A binder for this site has to suit a mixed surface, where acidic helix side chains lie beside small greasy patches and a loop with exposed backbone. The target is a bacterial winged helix-turn-helix transcriptional regulator, and the binder is an antibody Fv.

Target sequence: MQSFCAQKLKTLADSTRLEVLELLMNGPKHVGEINAVLGLQQSLLSHHLKVLREEGFVTATRDGKAVLYQLDPAVERANAGKAIDLGCCLLSFESHR

Starting binder: VH: QVQLQQSGADLVRPGASVKLSCTASGFTIAKRYMHWVKQRPEQGLEWIGRIDPENGETKYAPKFQDKATLTADTSSNTAYLQLSSLTSEDTAVYYCGRVDKKGSWGQGTTLTVSS VL: DIVMTQSQKLMSTSVGDRVSITCKASQIVSSIVAWYQQKPGQSPKPLIYLASSRYTGVPDRFTGSGSGTDFTLTINNVQSDDLADYFCLQNNSLPLTFGAGTKLELK

Every structure and binding effect described here comes from calculation, not experiment. Numbering runs sequentially along each chain, and residues without a heavy-chain or light-chain label belong to the target. Each variant is built on the current lead, initially the starting design.

## Variant 1

Q: What follows from heavy-chain K to A at position 31 and E to L at position 54?

A: The pair is predicted to impair binding. Heavy-chain K31 rests against L44, while heavy-chain E54 grazes Q41. Alanine may be too short to reach L44, but the variant has no reliable pose to check.

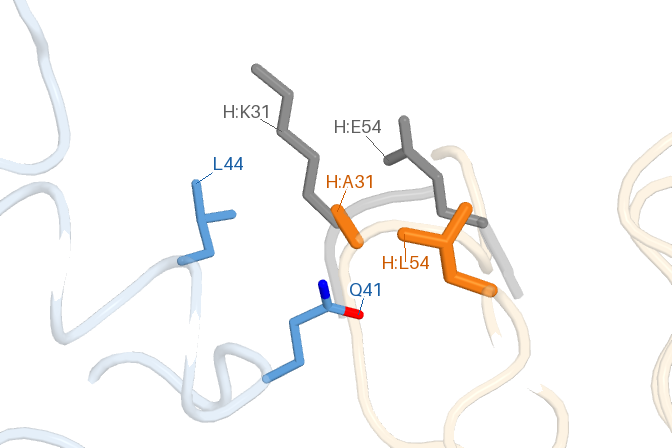
Heavy-chain K31A and E54L near Q41 and L44, with old side chains gray, new ones orange and target residues blue. Here and below, any dashes link polar atoms that lie close in one sampled model; only those that persist from model to model count as bonds in the text.

## Variant 2

Q: How does heavy-chain K to Y at position 31 fare with light-chain Y to K at position 49 and L to K at position 50?

A: It underperforms badly in silico. The original residues lie against L44, V37 and E33, respectively, and the variant cannot be placed confidently. Lysines may cover this helix less well than a ring and a leucine.

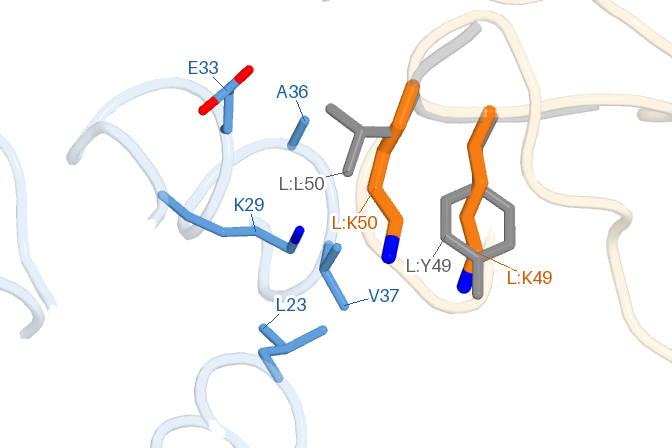
Light-chain Y49K and L50K, laid onto the earlier pose, near E33 and V37.

## Variant 3

Q: What does light-chain N to H at position 91 do?

A: It is predicted to improve binding and becomes the current lead. The asparagine in CDR-L3 has no steady partner, whereas histidine settles against A36, as does light-chain I32. Covering this small hydrophobic spot plausibly outweighs heavy-chain R32 leaving L40.

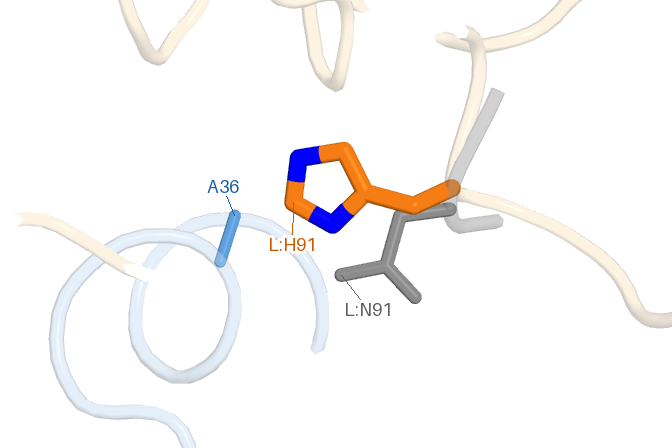
Light-chain N91H beside A36.

## Variant 4

Q: What about heavy-chain E to G at position 54 and D to S at position 100, with light-chain I to S at position 32?

A: The set is predicted to be very harmful, and no dependable pose emerges. In the current lead, heavy-chain E54 skims Q41, heavy-chain D100 meets L38 and G39, and light-chain I32 covers G32, E33 and A36. Smaller side chains probably sacrifice that fit.

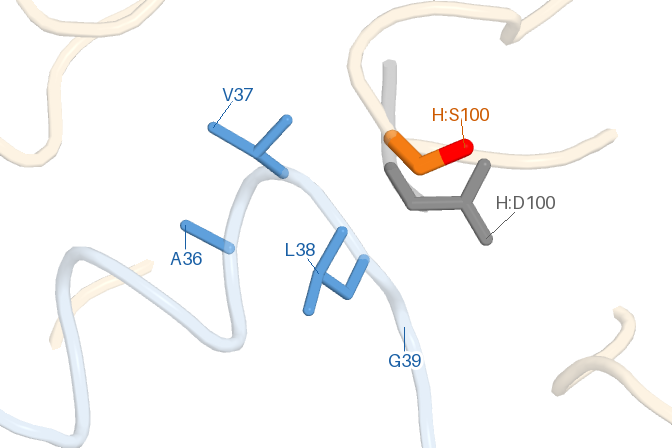
Heavy-chain D100S near L38 and G39.

## Variant 5

Q: What comes of heavy-chain R to A at position 32 and light-chain T to L at position 56?

A: Predicted binding is essentially unchanged, so the current lead stays. The pose differs, however: heavy-chain R32 brushes the L38 to Q41 stretch, whereas the alanine brushes K65. Light-chain position 56 has no steady partner either way.

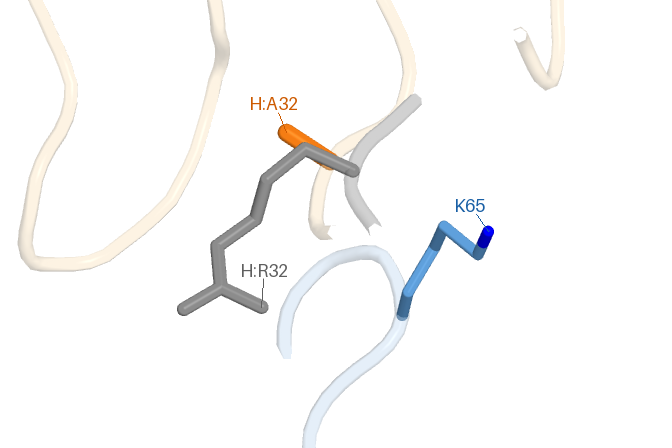
Heavy-chain R32A near K65, with the old binder laid onto the new pose.

## Variant 6

Q: How do heavy-chain K to T at position 31 and Y to R at position 33 combine with light-chain I to Y at position 32?

A: They are predicted to be harmless but are not kept. The binder shifts, trading contacts around A36, L40 and Q41 for another surface. Heavy-chain R33 forms salt bridges with E76 and D85, though close to the like-charged K8. Light-chain Y32 hydrogen-bonds to R77, and heavy-chain T31 grazes F4.

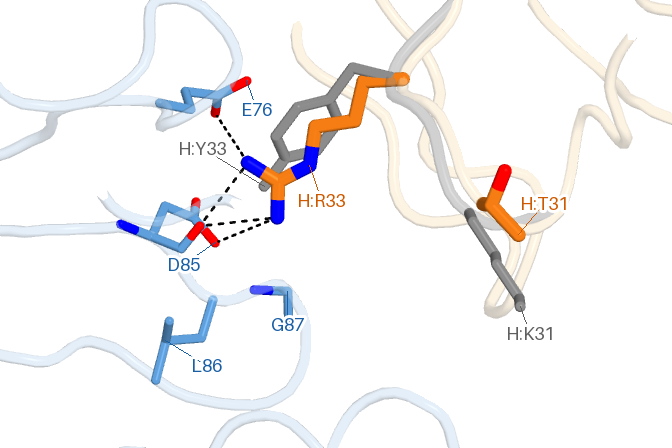
Heavy-chain Y33R and K31T near E76 and D85, with the old binder laid onto the new pose.

## Variant 7

Q: What happens with heavy-chain Y to S at position 33 and K to N at position 101?

A: The variant ties in silico, leaving the current lead in place. Ring contacts with L40 and Q41 disappear, as does the salt bridge to E19. Both positions still bond backbone to backbone, with G39 and V37 respectively, and heavy-chain R32 engages L38 and L40. The backbone bonds may matter more than these side chains.

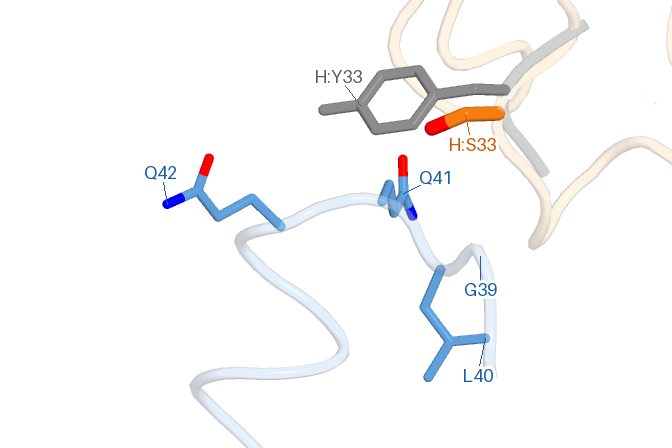
Heavy-chain Y33S near G39, L40 and Q41.

## Variant 8

Q: What results from heavy-chain D to F at position 52 and K to H at position 102, plus light-chain S to M at position 30?

A: This variant outperforms in silico and becomes the current lead. Heavy-chain F52 gives up a hydrogen bond to Q41 but lies across L40 and Q41, a setting suited to a nonpolar ring, while heavy-chain N55 now bonds to Q41. Heavy-chain H102 hydrogen-bonds to E19, where lysine had no steady contact, and heavy-chain K101 pairs with E22. Light-chain M30 exchanges a hydrogen bond to E33 for contact with H30. No single replacement can be credited.

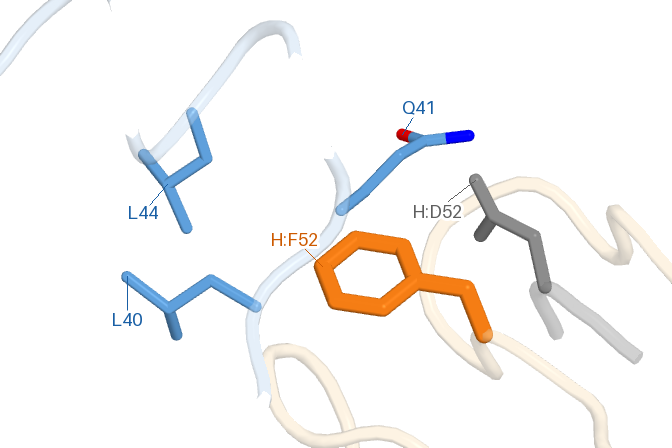
Heavy-chain D52F near L40, Q41 and L44.

## Variant 9

Q: What if light-chain H reverts to N at position 91?

A: The reversion is predicted to be harmless, though histidine is retained. Asparagine only skims A36, and light-chain I32 loses its contact there. The newer contacts elsewhere may make this patch less important.

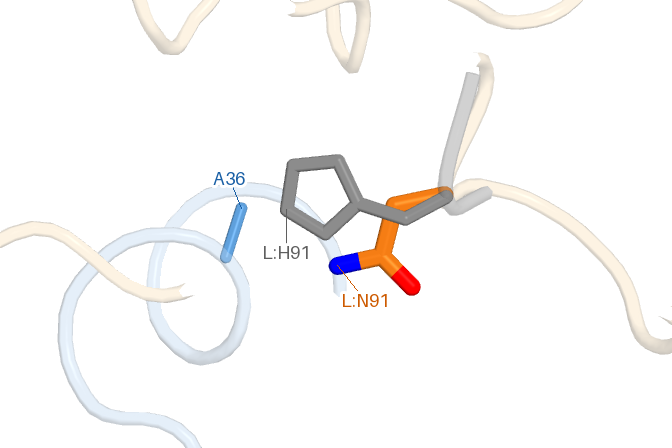
Light-chain H91N beside A36.

## Variant 10

Q: How does heavy-chain D to F at position 100 perform?

A: It is predicted to impair binding. Aspartate in CDR-H3 sits against L38 and G39, whereas phenylalanine leans onto V37 and L38, leaving G39 to heavy-chain R32. Despite its hydrophobic neighbours, the ring may be too bulky for this turn.

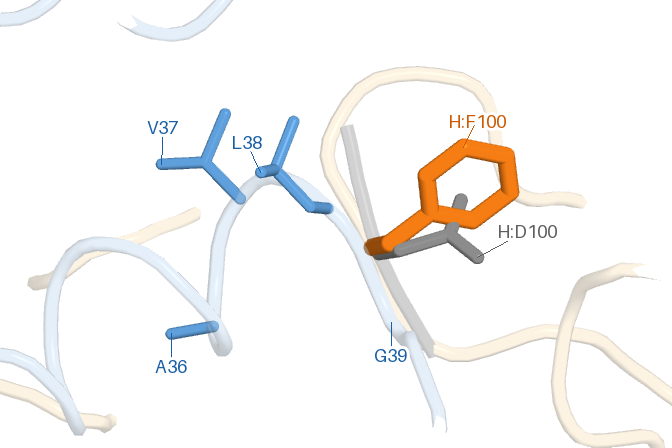
Heavy-chain D100F near V37, L38 and G39.

## Variant 11

Q: What is the effect of heavy-chain R to Y at position 32 and E to A at position 57?

A: Predicted binding is severely impaired. Tyrosine gives up arginine's contact with L40 and only grazes L38 and G39, while alanine loses a faint touch on Q41. Heavy-chain K31, F52 and N55 also let go of L44, L40 and Q41, respectively, suggesting a general loosening around this loop.

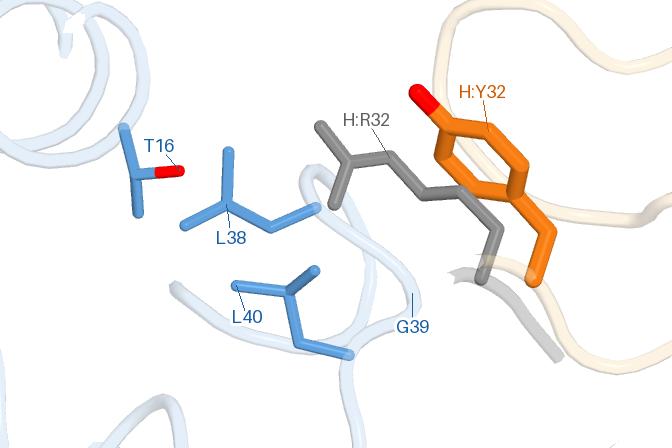
Heavy-chain R32Y near L38, G39 and L40.

## Variant 12

Q: What does heavy-chain N to K at position 55 do alongside D to F at position 100?

A: The pair underperforms sharply in silico and yields no trustworthy pose. The phenylalanine is already unfavorable alone. Removing the asparagine that hydrogen-bonds to Q41 probably adds to the cost.

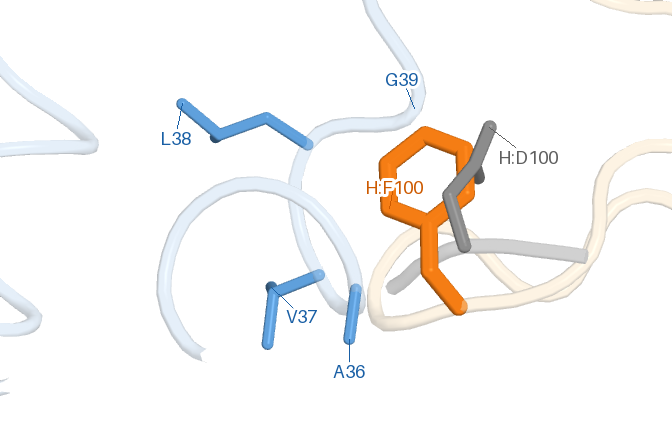
Heavy-chain D100F near L38 and G39.

## Variant 13

Q: How do heavy-chain K to V at position 31 and F to H at position 52 fare with light-chain L to Y at position 50?

A: They are predicted to be strongly harmful. Heavy-chain V31 keeps L44, and light-chain Y50 adds contacts with K29 and V37 and a hydrogen bond to E33. But heavy-chain H52 misses L40, heavy-chain Y33 and N55 release Q41, and light-chain M30 leaves H30. Gains on the helix apparently cannot offset these losses.

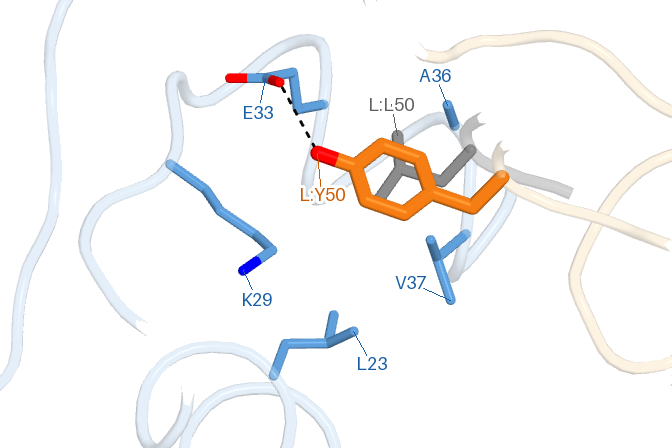
Light-chain L50Y near K29, E33 and V37.

## Variant 14

Q: What about heavy-chain K to E at position 31 and Y to W at position 33, with light-chain L to P at position 50?

A: A large loss of binding is predicted, with no credible pose. The original residues meet L44, the G39 to Q41 loop and E33, respectively. Tryptophan could crowd the loop, or proline could distort CDR-L2, but the causes cannot be separated.

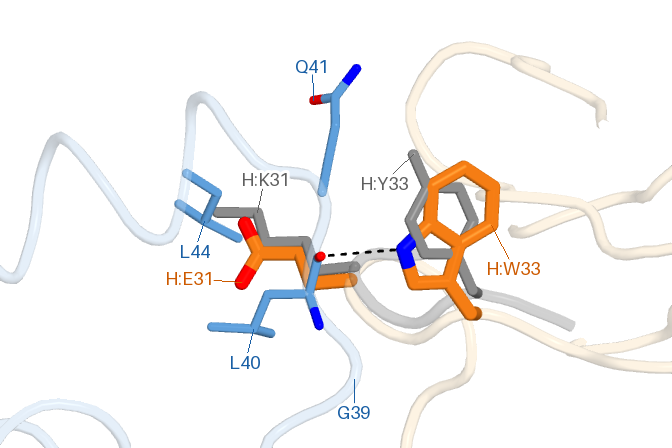
Heavy-chain Y33W and K31E near G39, L40, Q41 and L44.

## Variant 15

Q: What does heavy-chain K to H at position 101 do?

A: It underperforms in silico. Histidine keeps the V37 contacts but swaps the E22 salt bridge for a hydrogen bond to E19. Charge may matter here, yet asparagine was tolerated in variant 7, so ring shape or the changed neighbours may also contribute.

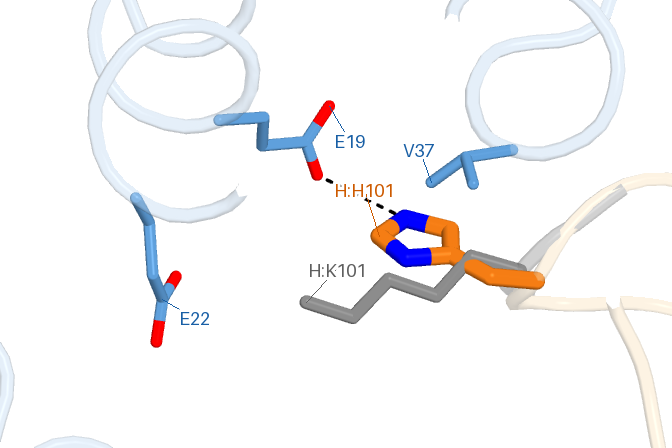
Heavy-chain K101H near E19, E22 and V37.

## Variant 16

Q: What follows from heavy-chain Y to G at position 33 and R to Y at position 98?

A: The pair is predicted to be helpful and becomes the current lead. Glycine drops the ring contacts with L40 and Q41 but keeps the backbone bond to G39. Heavy-chain E57 now hydrogen-bonds to Q41, while heavy-chain R32 leaves L40. Heavy-chain position 98 has no steady target contact before or after, so contacts do not settle which replacement helps.

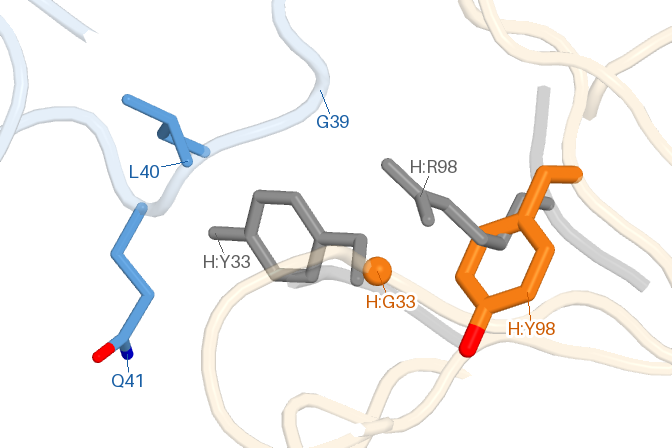
Heavy-chain Y33G and R98Y with G39, L40 and Q41.

## What the target wants

Variant 16 is the best design overall, with a confidently modelled interface and far better predicted binding than the start. It carries the replacements from variants 3, 8 and 16.

Final binder: VH: QVQLQQSGADLVRPGASVKLSCTASGFTIAKRGMHWVKQRPEQGLEWIGRIFPENGETKYAPKFQDKATLTADTSSNTAYLQLSSLTSEDTAVYYCGYVDKHGSWGQGTTLTVSS VL: DIVMTQSQKLMSTSVGDRVSITCKASQIVMSIVAWYQQKPGQSPKPLIYLASSRYTGVPDRFTGSGSGTDFTLTINNVQSDDLADYFCLQHNSLPLTFGAGTKLELK

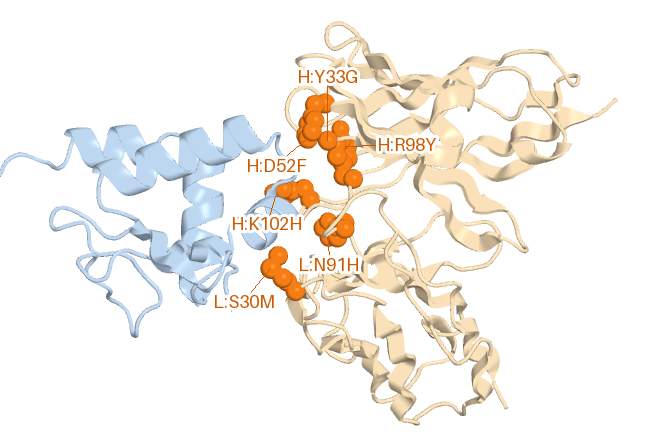
The final complex, with the target pale blue, the binder pale orange and side chains that differ from the start as orange spheres.

The predictions favor backbone hydrogen bonds from heavy-chain positions 33 and 101 to G39 and V37, and a small residue suffices at heavy-chain position 33. Around L40 and Q41, they favor a nonpolar ring at heavy-chain position 52, with hydrogen-bonding partners at heavy-chain positions 55 and 57. The acidic E22 and E19 suit heavy-chain K101 and H102. Light-chain M30, I32, Y49 and L50 provide largely hydrophobic cover from K29 to V37, with light-chain H91 an optional addition at A36.

The clearest things to avoid are phenylalanine at heavy-chain position 100 and histidine at heavy-chain position 101, each unfavorable alone. Evidence from combined replacements also argues, less firmly, against loosening the hold on L40 and Q41 or putting lysine or proline at light-chain position 50.